User: The target is a DUF86 domain-containing protein from the TACK group.

Target sequence: MKEDVVKTLNTEINREFVEKLIRDIHEAIDILVKDASKPFEALSRAEKSEVRYYIIVLVEALMALVYHIARKAYGLEPHTPIQTLRLLADRGLISNDELDDFIKLVKLRNLIVHRYWIIDDKRIYKNVKEDFRKVVSFIERIRNAFQI

Starting minibinder sequence: SERERLLEQLRRALDYIIENDANTPNPAKPAALSYKIAAGAAELGDPELKQRALDYADEFENRAN

Backbone model:
């Protein structure tokens, strides 16, 4: 992350809001990792619905965090979710590998919400089997950069 | 016009969020929606609606305090 951007932005990350989002993200990841520890064929219908729900929770909390930082720490104008992620990557807060993962998550959430019956649960499960280390790394970077 | 129709839809969406999420225990969703409304308003060239939506995003975020 570029130090001069952090020093310029004295406004003002809302610590309580960010901590709430981080808790929501961690809780969602814990549940998703637990469900993904089973073979897909062993998931109940309820567990498949849980996976869909917590992907939505995860992505909504992640994007709320991204929007807050873009506005409060970087003074960025409001943009689409994907363009906001790209702007933060340009500023060095998000790595290119993280950017790719976050865009995939945004698109997966949109498919779940808008095209429920087109996407199947096995495809969703394959995305969950990929680890969430990039989300966790981003959160730790945020904590360190803004002393949360 | 199409622009005016889209702006009215954004205005109505913001009003709905304000009316129905005023006391929400989970402000992250209405804050994010307000921000997205601000993005749409900016794209359509309505700085007043943009700023109103950003102000409500702030208000929702501040409920975590």
């Amino acid at each position: 992350m570029k130090e001069d951007v952090v020093k310029t932005l004295n406004t003002e990350i809302n610590r309580e809001f960010v901590e709430k989002l981080i808790r929501d993200i961690h809780e969602a990841i814990d549940i998703l990792v637990k469900d993904a520890s089973k073979p897909f064929e062993a998931l109940s219908r309820a567990e498949k619905s849980e996976v869909r729900y917590y992907i939505i929770v995860l992505v909504e909390a992640l994007m709320a965090l991204v929007y807050h930082i873009a506005r409060k720490a970087y003074g960025l104008e409001p943009h689409t979710p994907i363009q906001t992620l790209r702007l933060l990557a340009d500023r060095g807060l998000i790595s290119n590998d993280e950017l790719d993962d976050f865009i995939k998550l945004v698109k997966l959430r949109n498919l779940i919400v808008h095209r429920y019956w087109i996407i199947d649960d096995k495809r969703i499960y394959k995305n969950v089997k990929e680890d969430f280390r990039k989300v966790v790394s981003f959160i730790e970077r945020i904590r360190n950069a803004f002393q949360i | 016009s199409e622009r005016e129709r889209l702006l009215e839809q954004l205005r109505r969406a913001l009003d709905y969020i304000i009316e129905n999420d005023a006391n929400t225990p989970n402000p992250a969703k209405p804050a994010a929606l307000s921000y997205k409304i601000a993005a749409g308003a900016a794209e359509l060239g309505d700085p007043e609606l943009k700023q109103r939506a950003l102000d409500y995003a702030d208000e929702f975020e501040n409920r975590a305090n």

All structures and effects here come from computation, not experiment.

Does the binder swap Y35->Q weaken the interaction with the target?

Advisor: Yes, it is predicted to weaken it greatly. In the parent, Y35 on helix 2 rests against the target's Y67, R71 and P78. With glutamine, no reliable pose emerges, which suggests that this patch needs the broad aromatic ring.

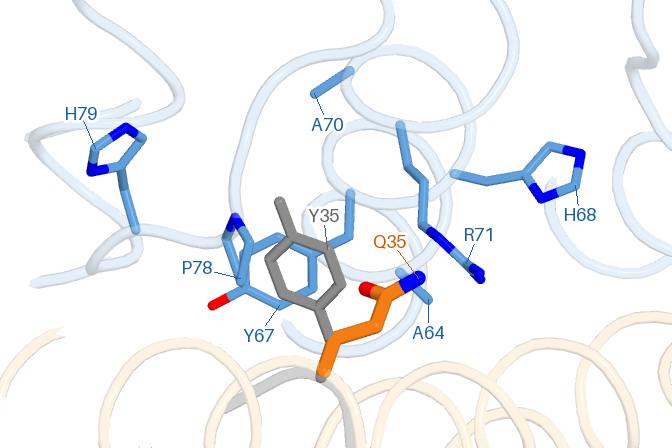
Y35->Q laid onto the parent's pose, with the old side chain gray, the new one orange and target residues, including Y67, R71 and P78, blue. The close-ups each come from a single predicted structure, whose polar contacts are dashed; some don't hold up in repeat predictions, and the text doesn't count them.

User: Might the L54->V variant be expected to bind more poorly?

Advisor: Yes, far poorer binding is expected. L54, on helix 3, touches the target's R71 and P78, and the valine variant cannot be placed with confidence. Valine is also hydrophobic, but may be too short to reach them.

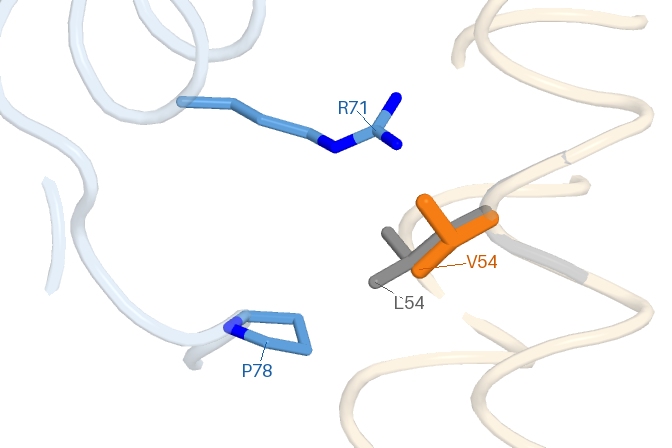
L54->V on the parent's pose, beside target R71 and P78.

User: What does E61->Q do to the strength of the complex?

Advisor: It weakens the modelled complex sharply. E61, on helix 3, lies against target F17 and H68, hydrogen-bonds to H68 and shares a backbone hydrogen bond with N14. Glutamine has nearly the same shape yet gives no dependable pose, so the negative charge probably matters.

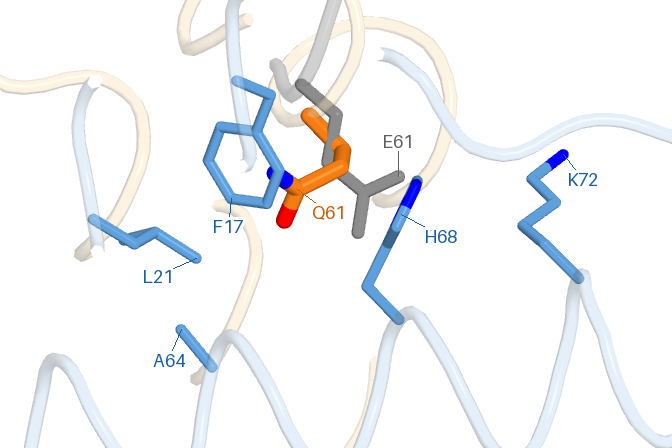
E61->Q on the parent's pose, near target F17, H68 and K72.

User: What verdict would you give A39->K with N65->L?

Advisor: Unfavourable; predicted binding falls steeply. In the parent, A39 on helix 2 sits against target P78 and H79, while the terminal N65 hydrogen-bonds to target N14. The variant's placement is uncertain. Lysine may crowd its site and leucine's side chain cannot hydrogen-bond, but neither swap can be blamed alone.

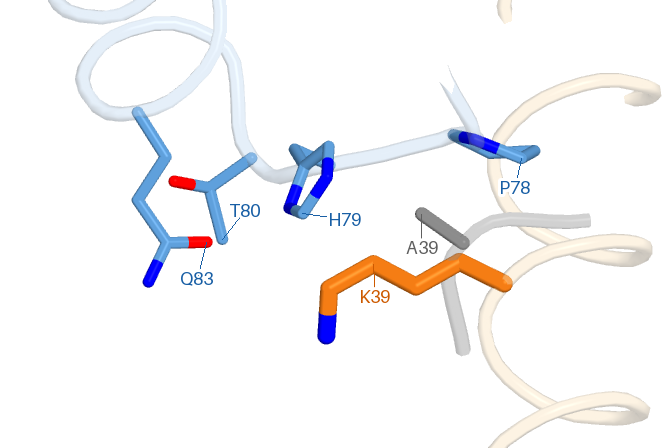
A39->K beside target P78, H79 and T80.

User: True or false: with E61->D, the binder no longer binds as well as the parent.

Advisor: True, it should bind much less well, and no convincing pose appears. Aspartate keeps the charge but is shorter, so the contacts with target F17 and H68 seem to depend on reach too.

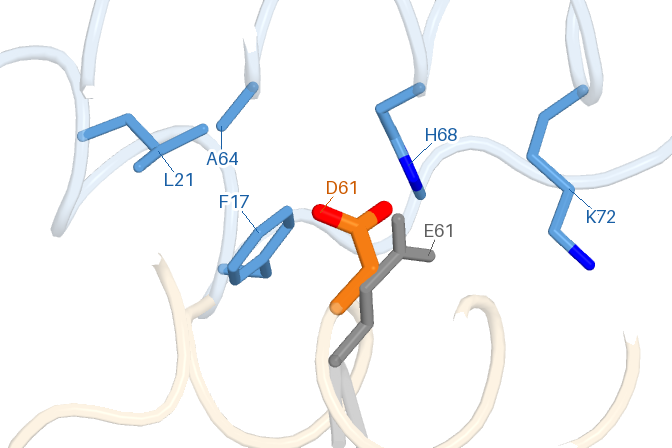
E61->D on the parent's pose, near target F17, H68 and K72.

User: Does A38->E weaken the interaction?

Advisor: Yes, the predicted loss is large. A38, on helix 2, tucks against target P78, and with glutamate the binding mode is unresolved. A larger, acidic side chain may crowd that proline or repel the target's neighbouring E77.

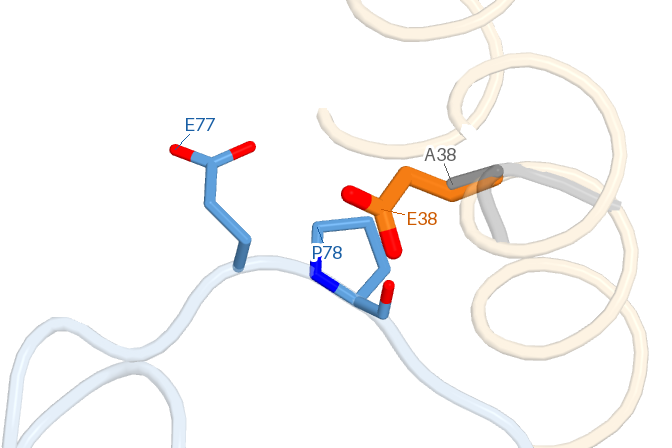
A38->E on the parent's pose, beside target E77 and P78.

User: Might the A39->S variant bind more poorly?

Advisor: No; binding should be similar. Serine keeps alanine's contacts with target P78 and H79 and hydrogen-bonds to the backbone of H79 and T80, while binder P27 gains contact with target F17. The new bonds may only repay the cost of taking the hydroxyl out of water. The swap is not kept.

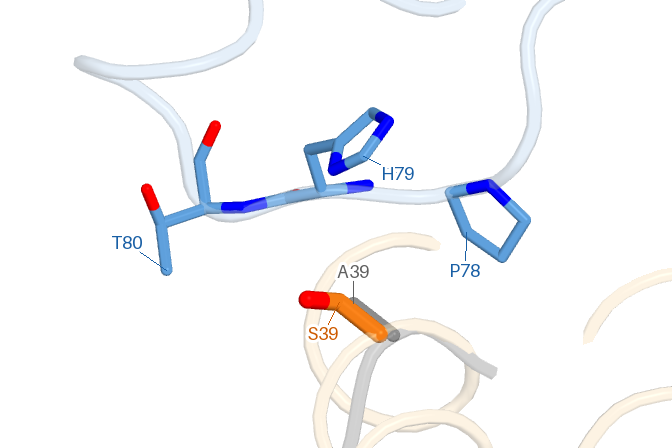
A39->S beside target P78, H79 and T80.

User: What do Y35->N and L54->G together do to the complex?

Advisor: They are predicted to weaken it severely, leaving no trustworthy pose. Both parent side chains cover target R71 and P78, so the pair probably strips away that packing. Glycine may also loosen helix 3.

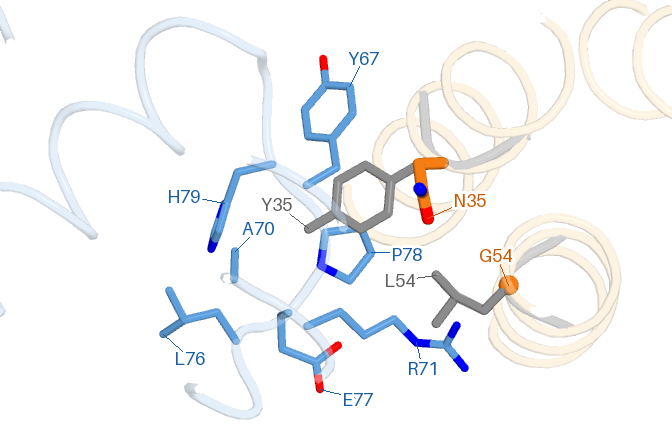
Y35->N and L54->G on the parent's pose, near target Y67, R71 and P78.

User: What is your verdict on K50->T?

Advisor: Unfavourable; computed binding drops a long way. K50, on helix 3, forms a salt bridge with target E77 and leans on P78. The variant has no settled placement, plausibly because short, neutral threonine cannot make that bridge.

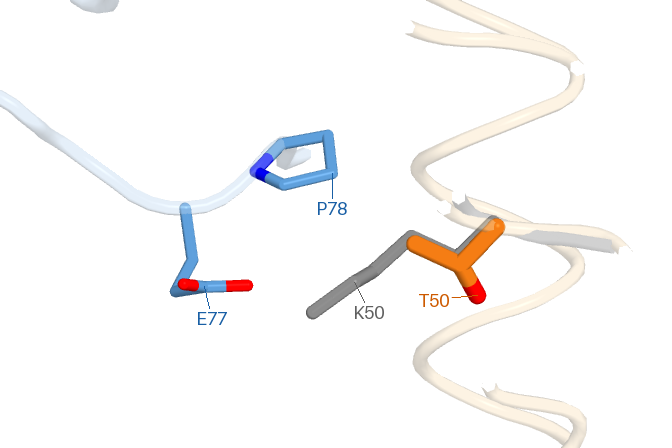
K50->T on the parent's pose, beside target E77 and P78.

User: True or false: with D21->S and F60->V, the binder binds less well than the parent.

Advisor: False; it is predicted to bind far better, and this variant becomes the parent. Neither loop position 21 nor position 60 on helix 3 touches the target steadily, before or after. Elsewhere, binder P27 gains contact with target F17, and binder A28 with target A61. The effect may come through the binder's own shape, but the contacts do not explain its size or show which swap is responsible.

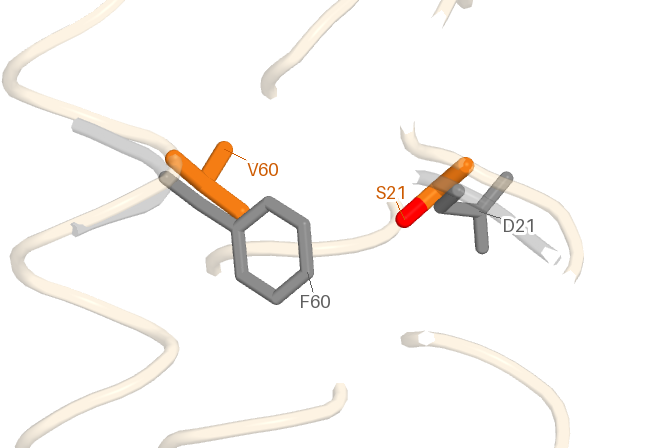
D21->S and F60->V, with no target residue close enough to draw.

User: Do A28->D and D58->E weaken the interaction?

Advisor: Yes, the modelled interaction is far weaker than the new parent's, with no clear pose. A28 on helix 2 meets target A61, and D58 on helix 3 forms salt bridges with target R71 and K72. Aspartate may bury a charge, or the longer glutamate may misalign those bridges; the effects cannot be separated.

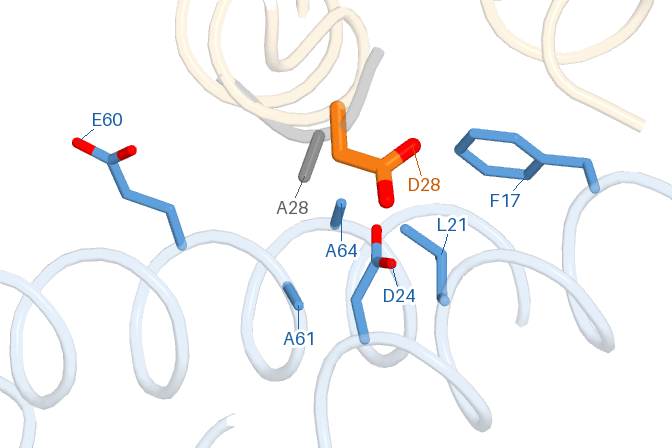
A28->D on the parent's pose, near target F17, D24, E60 and A61.

User: Might K50->N with E61->T be expected to bind more poorly?

Advisor: Yes, poorer binding is expected. N50 trades the salt bridge to target E77 for hydrogen bonds with H79. T61 still touches target N14, F17 and H68 but loses the hydrogen bond to H68. The binder also shifts: its P27 leaves the target, its A28 moves from target A61 to K20, and its A31 and Y35 meet target F17. These replacements apparently fall short of what is lost.

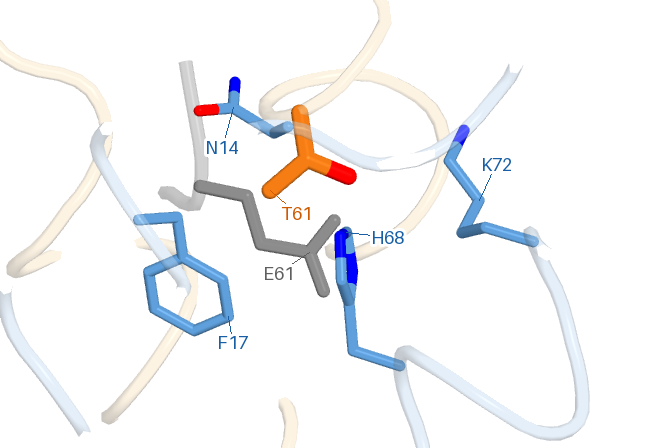
E61->T among target N14, F17, H68 and K72.

User: What does N65->H do to the strength of the complex?

Advisor: It lowers the predicted strength greatly. In this parent, N65 hydrogen-bonds to target N14 and rests on E16. Histidine bonds to E16 instead, and binder A64 loses its contact with that residue. The link to N14 may help seat the end of helix 3.

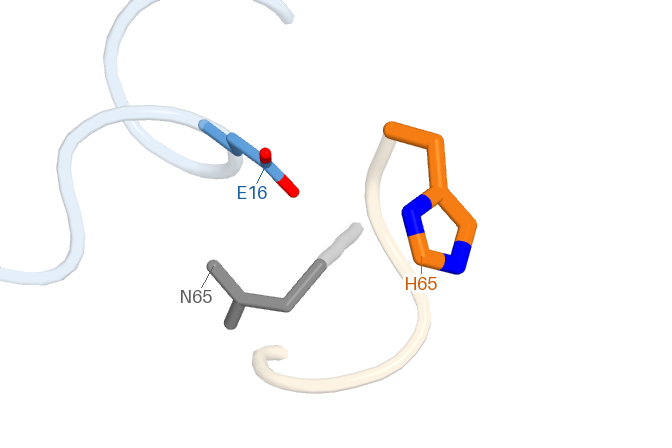
N65->H beside target E16, with the parent laid onto the variant's pose.

User: What verdict would you give A32->F?

Advisor: Favourable; predicted binding goes up. A32, on helix 2, touches only target A64, whereas phenylalanine reaches E60, M63, Y67 and P81, probably filling a partly hydrophobic hollow. Binder K29 gains a salt bridge with target E60, though it also nears the like-charged R109, and binder K36 leaves target Y67. F32 joins S21 and V60 in the parent.

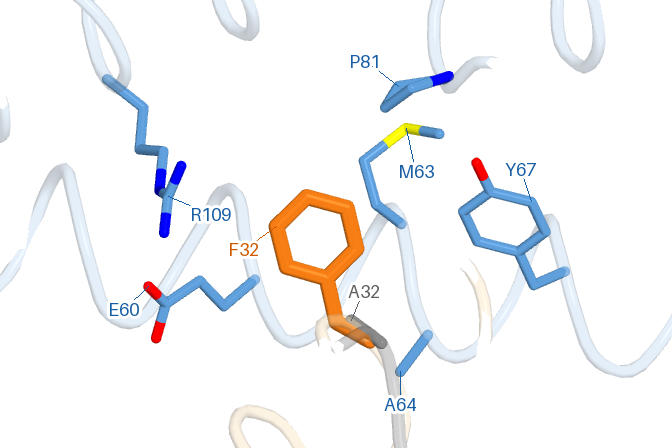
A32->F among target E60, M63, A64, Y67 and P81.

User: True or false: with P25->W and L54->W, the binder no longer binds as well as the parent.

Advisor: False; it should bind about as well. Loop position 25 only grazes target K20 either way. W54 keeps leucine's packing and backbone hydrogen bond with target R71 and extends to E77 and P78. Binder Y35 gains a hydrogen bond to R71, while binder D58 loses its salt bridge there. Gains and losses may cancel, and the parent stays.

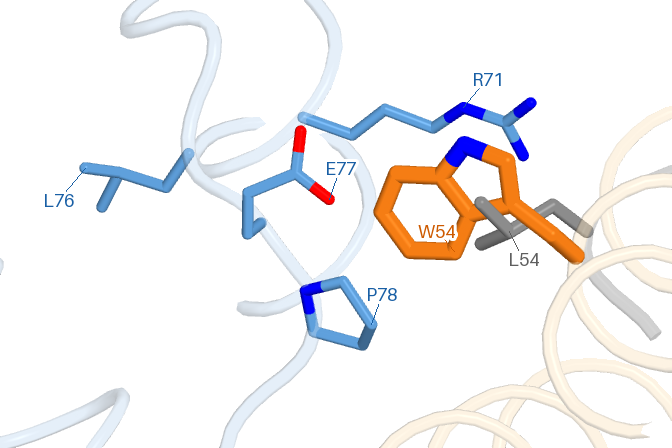
L54->W beside target R71, L76, E77 and P78.

User: Do Q51->R and N62->A weaken the interaction?

Advisor: No, the modelled interaction is essentially unaffected. Both sit on helix 3. Q51 only brushes target R71, and arginine finds no lasting contact. Alanine gives up N62's hydrogen bond to target N14, which therefore looks dispensable. Neither swap is carried forward.

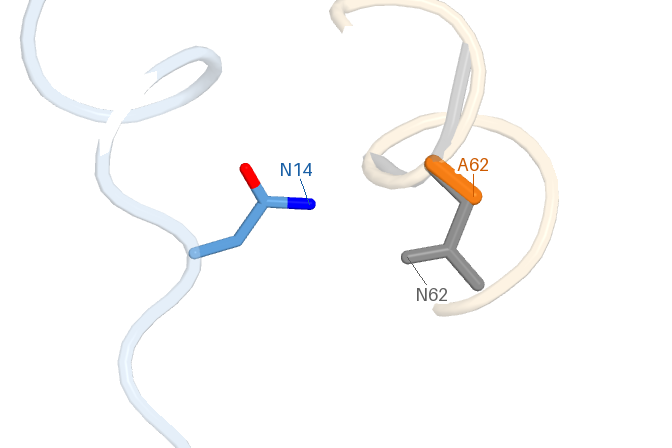
N62->A beside target N14.

User: Might L54->R with E61->L bind more poorly?

Advisor: Yes, much poorer binding is expected, and the pose is undetermined. Arginine would put a positive charge beside target R71, where L54 packs, and leucine cannot make E61's hydrogen bond to target H68. Either could account for the loss.

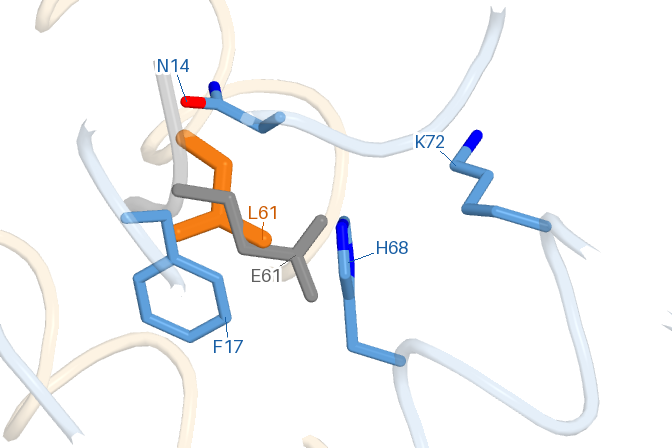
E61->L near target N14, F17, H68 and K72.

User: What do Y35->E and A39->M do to the complex?

Advisor: They should weaken it greatly, and no credible arrangement emerges. Glutamate removes the ring that lies on target Y67 and R71, while methionine may be too bulky for alanine's place against target P78 and H79. Their separate shares are unknown.

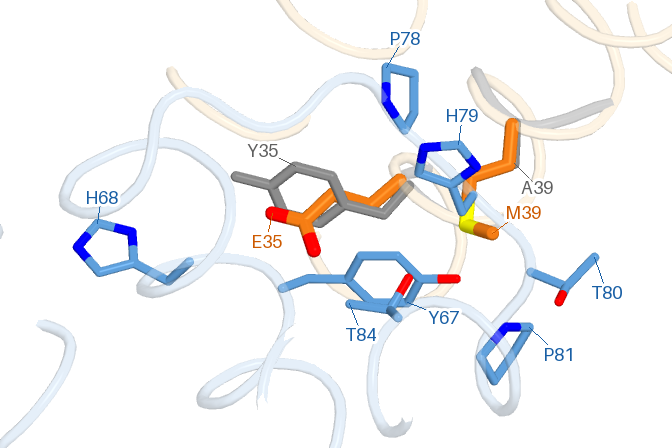
Y35->E and A39->M on the parent's pose, near target Y67, P78 and H79.

User: Which variant ranks best overall?

Advisor: The one carrying D21->S, A32->F and F60->V. It is predicted to bind far better than the start, with a confidently modelled interface.

Its sequence: SERERLLEQLRRALDYIIENSANTPNPAKPAFLSYKIAAGAAELGDPELKQRALDYADEVENRAN

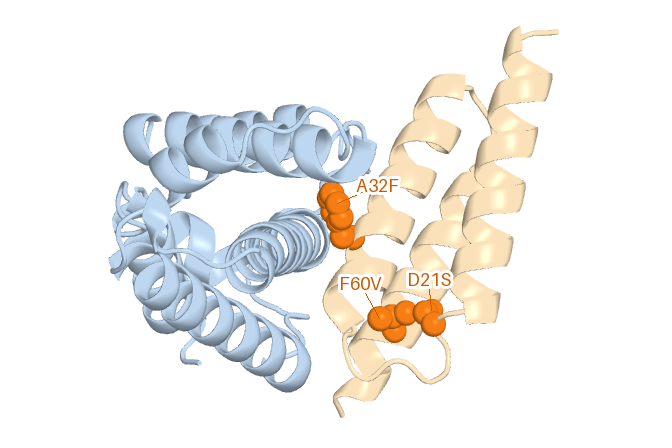
The whole final complex, with the target pale blue, the binder pale orange and the side chains changed by D21->S, A32->F and F60->V as orange spheres.

User: What does this target want from a binder?

Advisor: On helix 2, the predictions favour aromatic rings: F32 against target E60, M63, Y67 and P81, and Y35 against Y67 and R71. Small residues suit the positions facing target P78, with alanine at 38 and alanine or serine at 39.

On helix 3 and the terminus, they favour K50 paired with target E77, leucine or possibly a larger hydrophobic residue at 54, glutamate at 61 against target F17 and H68, and N65 bonded to target N14. Binder A28 and D58 are worth keeping, as are S21 and V60 away from the interface, though each pair is judged only jointly. Binder positions 25, 51 and 62 appear tolerant.

The predictions argue against removing the binder's ring at 35, placing glutamate at 38 or histidine at 65, shortening 50 or 54, and changing either the charge or the length of E61.